# A nanobody against FlhA, residue by residue

FlhA, here from Gammaproteobacteria, is part of the machinery that exports the building blocks of the bacterial flagellum. The site studied spans strands, loops and the edges of helices, and mixes nonpolar, polar and charged side chains. The binder is a nanobody, a single antibody domain whose binding loops are called CDR1, CDR2 and CDR3.

Target sequence, possibly just one domain of FlhA: MRVALGRAIVQQWFAGQETLNVMGLDAQLEQVLVQAMNGNGAMEPGLAETLMTQAQQALERHESSGEPPVLVVQHSLRAVLSRFLRRRLRHMSVLSQAEIPDDRTLRVTTVVGGR

Starting nanobody: QVQLQESGGGLVQAGGSLTLSCAVSGLSSDITAMGWFRQAPGKEREFVAAIIIILRSTYYTDSVKGRFTISRDNAKNTVFLQMNSLKPEDTAVYYCAASREFSFGRLRRQGGYDYWGQGTQVTVSS

Co-folded model of the target and the binder:
């Protein structure tokens, strides 16, 4: 089911384009988020605010370049980040490997937490 | 300009282990995939292993599954290939490769990678 939903999301935003320009996470931010998920699952309020602020800023840069609101992350973060970010960024799609068709090329053009 | 430098090769007896390292320098923040290839004398360069950085997923050619492990150290911007249970047929020059974009259909092909290291020799004696 998630694979079929992921293919629909990719078709919606990218149609038949072979190259998908997506957002990714800064490596340091990703590491901190993974550690938070391995603990009790609670995100420290400072981290949560930083993540939302950085995601909003990255999304603004990404969309100002004409790119759709798609963030690609590792599997362990997809569901949690999707639910968290939708609180303020309702149109953002968060994908992982299961959602990405095998025949598409990915390129990271915007980094959340990087600038 | 992205630059790749392999290290860690050498001579080892069958059944032994080696760890190869690939140091990445230059503008590397948008690298999405890295891989290892190898080339035995008189043969074409063949796929060994790959890691897709933004997905944290790994892929291996069948002949090395269970024996080799690709990993990445974000702090040192280094990719590793841990090679265990080495066999004489693993003897080859090993190359590190990297790309700014990836597709699942091109991960196992040389054409899927933009940057290449100079190679490091691995020799496995019987």
């Amino acid at each position: 089911m998630r694979v079929a939903l992921g293919r629909a999301i990719v078709q919606q935003w990218f149609a038949g384009q072979e190259t998908l320009n997506v957002m990714g996470l800064d490596a340091q931010l990703e590491q901190v988020l993974v550690q938070a998920m391995n603990g009790n699952g609670a995100m420290e309020p400072g981290l949560a605010e930083t993540l939302m602020t950085q995601a909003q800023q990255a999304l603004e840069r990404h969309e100002s370049s004409g790119e759709p609101p798609v963030l690609v992350v590792q599997h362990s973060l997809r569901a949690v980040l999707s639910r968290f970010l939708r609180r303020r960024l309702r149109h953002m799609s968060v994908l992982s490997q299961a959602e990405i068709p095998d025949d598409r090329t990915l390129r990271v053009t915007t980094v959340v937490g990087g600038r | 300009q992205v630059q790749l430098q392999e290290s860690g090769g050498g001579l080892v007896q069958a059944g032994g282990s080696l760890t190869l390292s690939c140091a990445v320098s230059g503008l590397s923040s948008d690298i999405t995939a890295m891989g290892w290839f190898r080339q035995a004398p008189g043969k074409e360069r063949e796929f060994v292993a790959a890691i897709i950085i933004i997905l944290r997923s790994t892929y291996y050619t069948d002949s090395v599954k269970g024996r080799f492990t690709i990993s990445r150290d974000n702090a040192k911007n280094t990719v590793f290939l841990q090679m265990n249970s080495l066999k004489p047929e693993d003897t080859a020059v090993y190359y590190c490769a990297a790309s700014r974009e990836f597709s699942f259909g091109r991960l196992r092909r040389q054409g899927g990678y933009d940057y290449w290291g100079q190679g490091t020799q691995v020799t496995v004696s019987s």

Residues are numbered sequentially along each chain, without an antibody numbering scheme. All structures and binding outcomes here are computed predictions, not measurements. Each variant makes one edit to the nanobody and is compared with the parent sequence, meaning the best design up to that point.

## CDR2 and CDR1 against the target

The first variant has glutamate in place of Leu55, a CDR2 residue that rests against the target's Ser96, Gln97 and Ile100. The edit is computed to be strongly unfavorable, and no reliable bound arrangement emerges. Leucine is easily shielded from water, whereas glutamate probably pays a high price for burying its charge here. Leu55 stays.

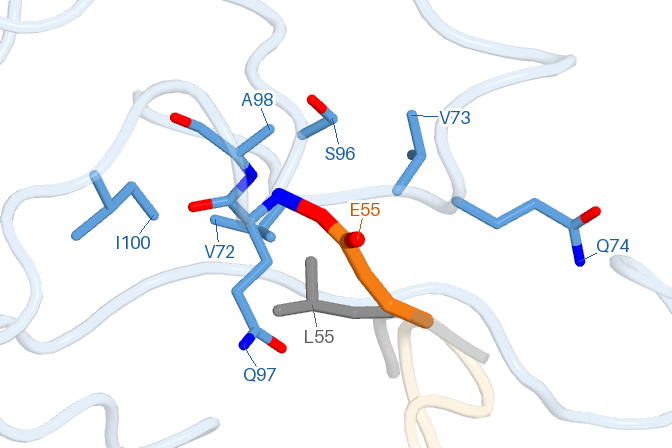
Glutamate in place of Leu55 near the target's Ser96, Gln97 and Ile100, with the old side chain in gray, the new one in orange and target residues in blue. Dashes in these pictures mark polar contacts in a single prediction; the text goes by what most predictions agree on, which may be fewer bonds.

In CDR1, Thr32 leans on the target's Val108. Serine in place of Thr32 is predicted to boost binding, and this variant becomes the parent sequence. Lacking threonine's methyl group, serine only grazes Val108, but contacts shift elsewhere. The binder's Asp30 forms a salt bridge with the target's Arg107, and the binder's Gly105 makes a backbone hydrogen bond with the target's Asp102.

There are costs too. The binder's Arg100 comes close to the like-charged Arg107, its Ile54 loses a backbone hydrogen bond to the target's Gln74, and its Leu55 leaves Ser96 and Gln97. The smaller side chain may let the nanobody settle differently, to its overall advantage.

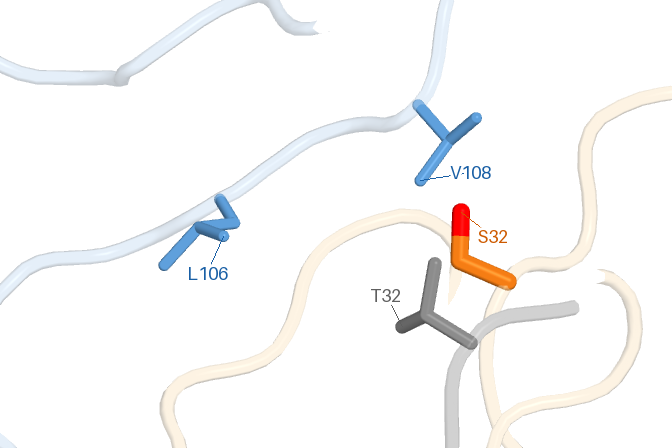
Serine in place of Thr32, beside the target's Leu106 and Val108.

## The phenylalanines of CDR3

The binder's Phe102 meets the target's Leu106 through both side-chain packing and a hydrogen bond between backbones. Glycine in place of Phe102 brings a large predicted loss, leaving no convincing model of the complex. Glycine could still make the backbone bond in principle, so the missing ring is the likely cause. Phe102 is kept.

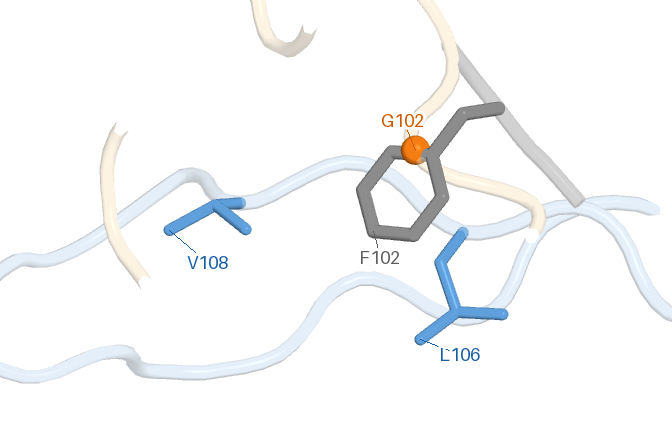
Glycine in place of Phe102 near the target's Leu106 and Val108, with the variant laid onto the parent's pose.

The next variant carries histidine in place of Phe104, whose ring lies against the target's Gln97, Ile100 and Asp102. This edit is predicted to be harmful and is dropped. Of those partners, histidine keeps only Asp102. The binder's Ile54 and Leu55 recover the contacts they had lost, but its Asp30 gives up the salt bridge to Arg107. A polar ring is probably a poor match for the hydrocarbon side chain of Ile100.

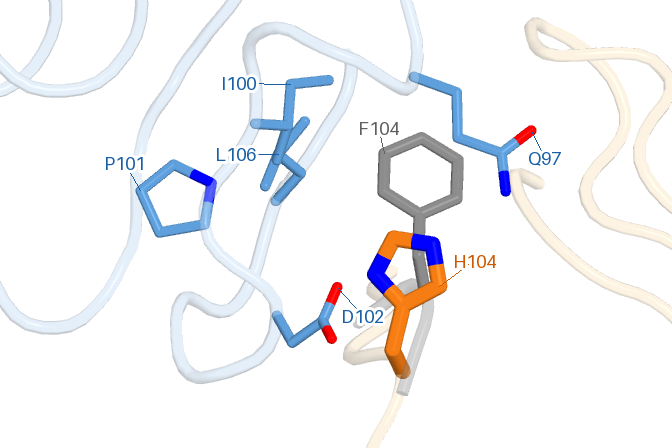
Histidine in place of Phe104, with the target's Gln97, Ile100 and Asp102.

## Around the target's Val108 and Arg107

Back in CDR2, Ile54 sits against the target's Val108. Phenylalanine in place of Ile54 is computed to be favorable, and it joins Ser32 in the parent sequence. The new residue has the same partner, so the contacts alone do not explain the result. A broad, flat ring may simply cover this nonpolar surface better.

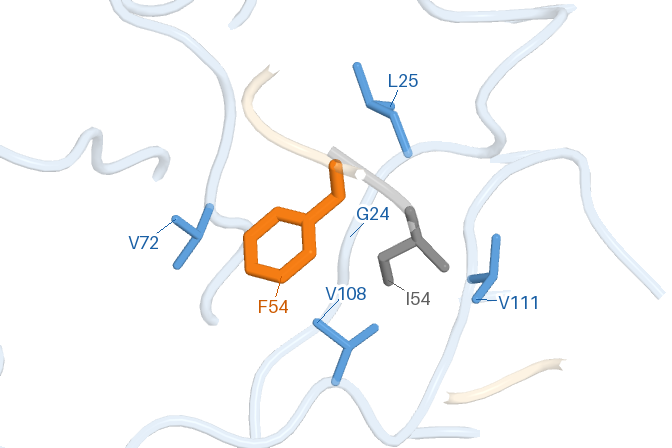
Phenylalanine in place of Ile54, among the target's Gly24, Val72, Val108 and Val111.

Glu101 of CDR3 lies along the target's Thr105 and Arg107 and forms a salt bridge with the arginine. Isoleucine in place of Glu101 is predicted to diminish binding. It touches both residues but cannot pair with a charge, and the binder's Asp30 and Arg100 also draw away from Arg107. Losing the acidic partners of that arginine plausibly outweighs any relief from separating like charges. The glutamate remains.

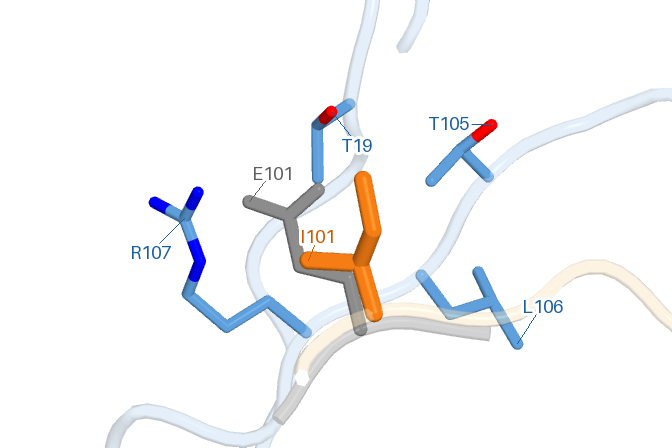
Isoleucine in place of Glu101, next to the target's Thr105 and Arg107.

## The target's Leu106 and Gln97

Another variant puts leucine in place of Phe102, the binder residue that packs and pairs backbones with the target's Leu106. The predicted loss is large, with no dependable pose, and the edit is discarded. Leucine is sizable and hydrophobic, so those properties are apparently not enough. Together with glycine, it suggests that the shape of the ring matters.

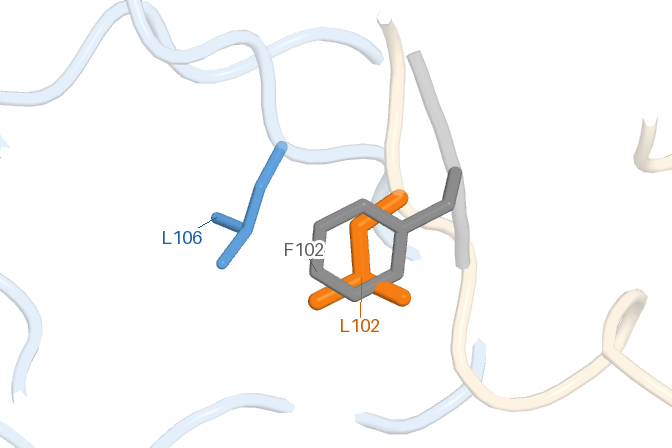
Leucine in place of Phe102, beside the target's Leu106.

Tyr59 in CDR2 makes a hydrogen bond to the target's Gln97. Threonine in place of Tyr59 is predicted to be harmless but no improvement, so the parent sequence stands. The shorter side chain has no lasting contact with the target. The tyrosine's bond probably adds little, as often happens when water can satisfy the same polar groups.

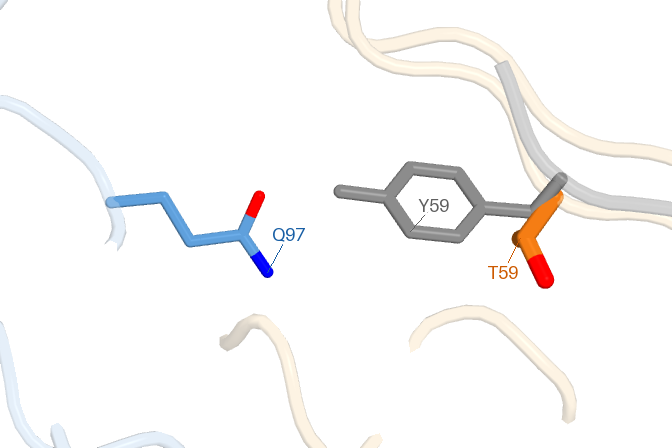
Threonine in place of Tyr59, shown with the target's Gln97.

## The nonpolar pair in CDR2

In the current parent sequence, the binder's Leu55 nestles against the target's Val72 and Val73. Tyrosine in place of Leu55 is computed to be unfavorable and is not retained. The tyrosine leaves both valines for the target's Gln74, and a new hydrogen bond from the binder's Ser32 to the backbone of Val108 does not compensate. Taken with glutamate, this suggests a position suited to a compact, nonpolar side chain.

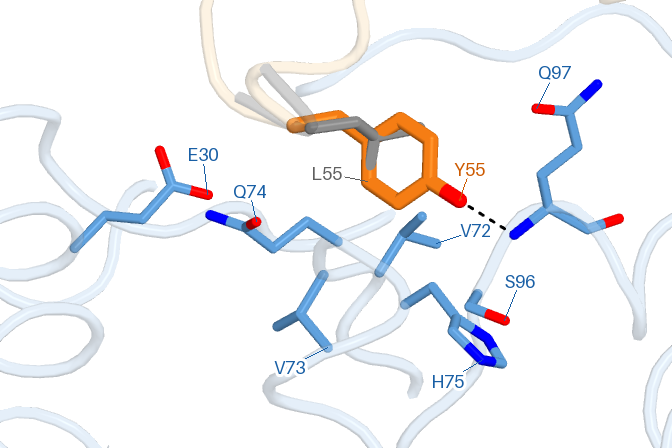
Tyrosine in place of Leu55, near the target's Val72, Val73 and Gln74.

Next door, the binder's Phe54 covers the target's Val108. With leucine in place of Phe54, the result is a predicted loss. Leucine touches Val111 as well as Val108, but its neighbors rearrange. The binder's Leu55 trades Val72 and Val73 for the target's Gly24 and Val108, and its Arg56 stops packing against the target's Glu30. Both isoleucine and leucine trail phenylalanine, so the ring may help seat the whole loop. Phe54 stays.

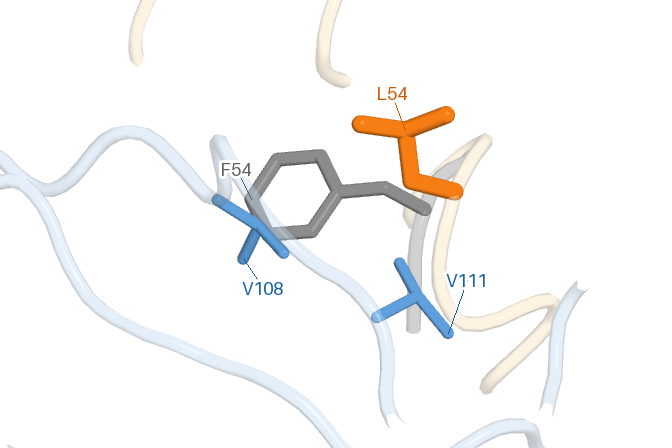
Leucine in place of Phe54 by the target's Val108 and Val111, with the old binder laid onto the new pose.

## The target's acidic residues and their neighbors

Ser103 in CDR3 only brushes the target's stretch from Asp102 to Thr105. Arginine in place of Ser103 is predicted to diminish binding sharply, and no trustworthy complex results. Although the target's Asp102 and Asp103 offer opposite charges, a long side chain may not fit where the chains run so close, and the target's Arg104 could repel it. The serine is kept.

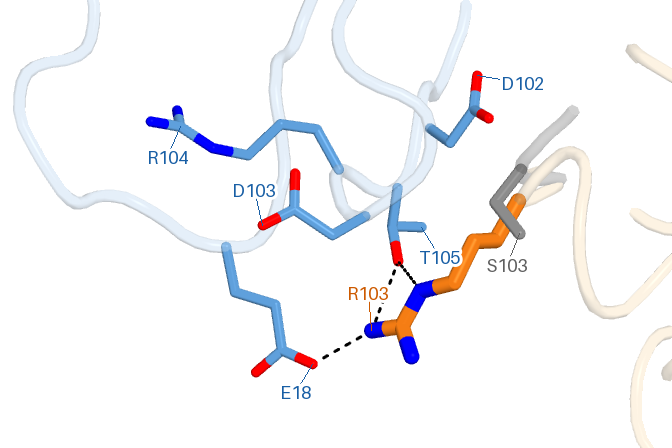
Arginine in place of Ser103, facing the target's Asp102, Asp103, Arg104 and Thr105.

Arg56 of CDR2 lies against the target's Glu30 and forms a salt bridge with it. Proline in place of Arg56 is computed to be neutral, and the parent sequence is unchanged. Proline packs against Glu30 and the target's Gln74 without any charge pairing. Either the salt bridge is worth little, or the new packing and a stiffer loop make up for it.

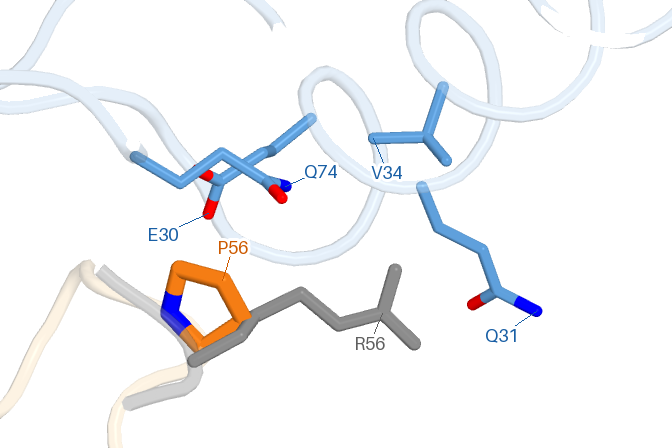
Proline in place of Arg56, near the target's Glu30 and Gln74.

The binder's Gly105 holds the target's Asp102 through a hydrogen bond between backbones. Aspartate in place of Gly105 leaves predicted binding about the same and is not adopted. The bond survives, and the new side chain touches the target's Asp102 and Asp103. Added packing may offset the repulsion between acids, while the backbone bond needs no particular side chain.

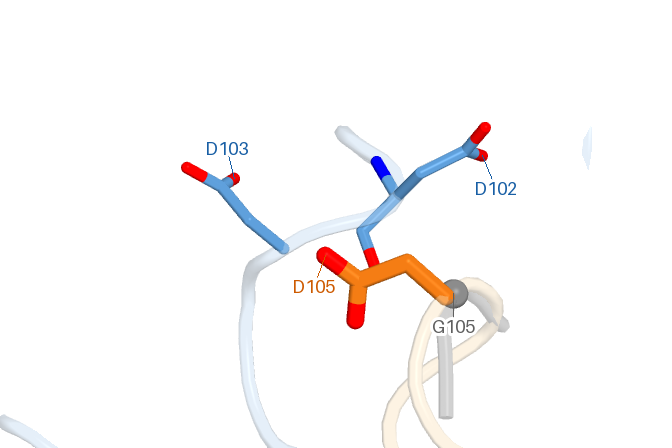
Aspartate in place of Gly105, alongside the target's Asp102 and Asp103.

## CDR3 beside the target's Leu106 and Ile100

The following variant has arginine in place of Phe102, again changing the binder's packing and backbone partner for the target's Leu106. This is predicted to be very harmful, with no credible docked structure, and Phe102 remains. Arginine has bulk, but it is flexible and charged. Like glycine and leucine, it lacks the rigid, nonpolar ring that seems to anchor CDR3.

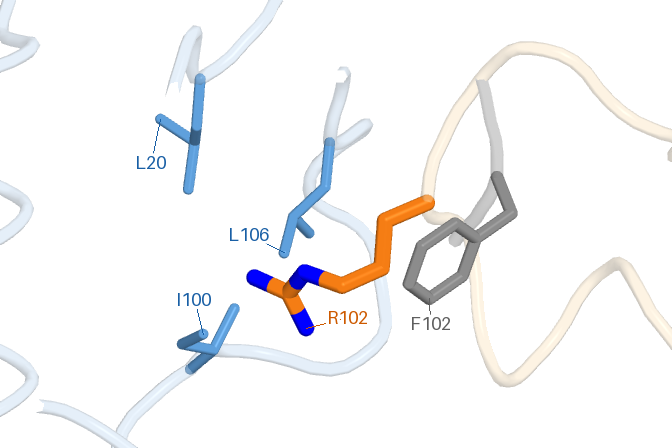
Arginine in place of Phe102 near the target's Leu20, Ile100 and Leu106, with the variant laid onto the parent's pose.

The binder's Phe104 contacts the target's Gln97, Ile100 and Asp102, and now also makes a backbone hydrogen bond with Asp102. Leucine in place of Phe104 gives a large predicted gain and is carried forward. Leucine keeps the packing against Ile100 and Asp102 but gives up Gln97 and the backbone bond.

Elsewhere, the binder's Leu55 leaves Val73 and regains Ser96 and Gln97, while its Phe54 reaches Gly24. The binder's Glu101 loses its salt bridge, and its framework residue Asn74 loses a hydrogen bond to the target's Gln31. A smaller side chain may make room for CDR2. Histidine also let Leu55 return, but it lost Ile100, so staying nonpolar is probably important too.

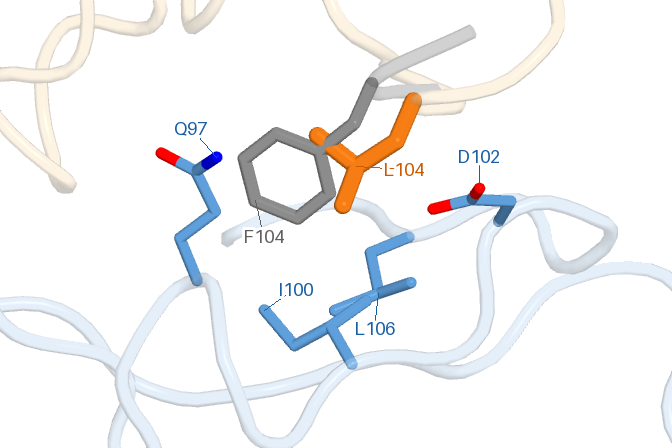
Leucine in place of Phe104, with the target's Gln97, Ile100, Asp102 and Leu106.

## The whole interface

The best design combines serine in place of Thr32, phenylalanine in place of Ile54 and leucine in place of Phe104. It is predicted to bind far better than the starting nanobody, and its interface is modelled with confidence.

Final nanobody: QVQLQESGGGLVQAGGSLTLSCAVSGLSSDISAMGWFRQAPGKEREFVAAIIIFLRSTYYTDSVKGRFTISRDNAKNTVFLQMNSLKPEDTAVYYCAASREFSLGRLRRQGGYDYWGQGTQVTVSS

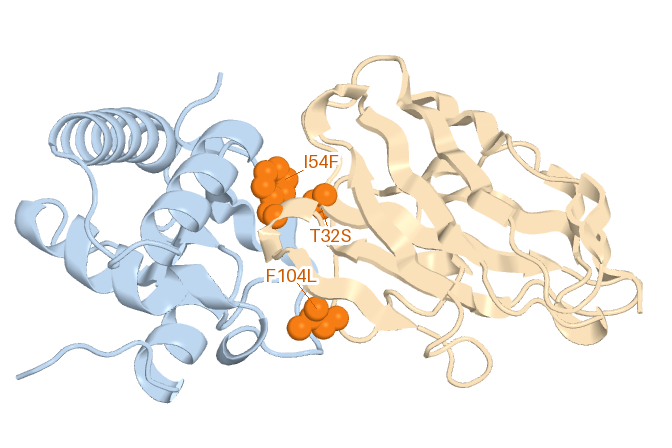
The whole final complex, with the target in pale blue, the binder in pale orange and the side chains that differ from the start as orange spheres.

## What this target wants from a binder

The predictions favor nonpolar side chains of the right shape at binder positions 54, 55, 102 and 104. Phe102 packs and pairs backbones with the target's Leu106, and none of the replacements tried is tolerated. Phe54 covers the target's Gly24 and Val108, Leu55 fits against Val72, Ser96, Gln97 and Ile100, and Leu104 meets Ile100 and Asp102.

Around this core, the predictions favor serine at binder positions 32 and 103. They also favor acidic residues near the target's Arg107: the binder's Glu101 outperforms isoleucine, although Asp30 holds the salt bridge in the final model. Binder positions 56, 59 and 105 each accept the one substitution tried, so they appear more forgiving.

The edits to avoid, on these predictions, are removing the ring at binder position 54 or 102, putting a charge or a bulky polar ring at 55, using a polar ring at 104, and placing a long, basic side chain at 103.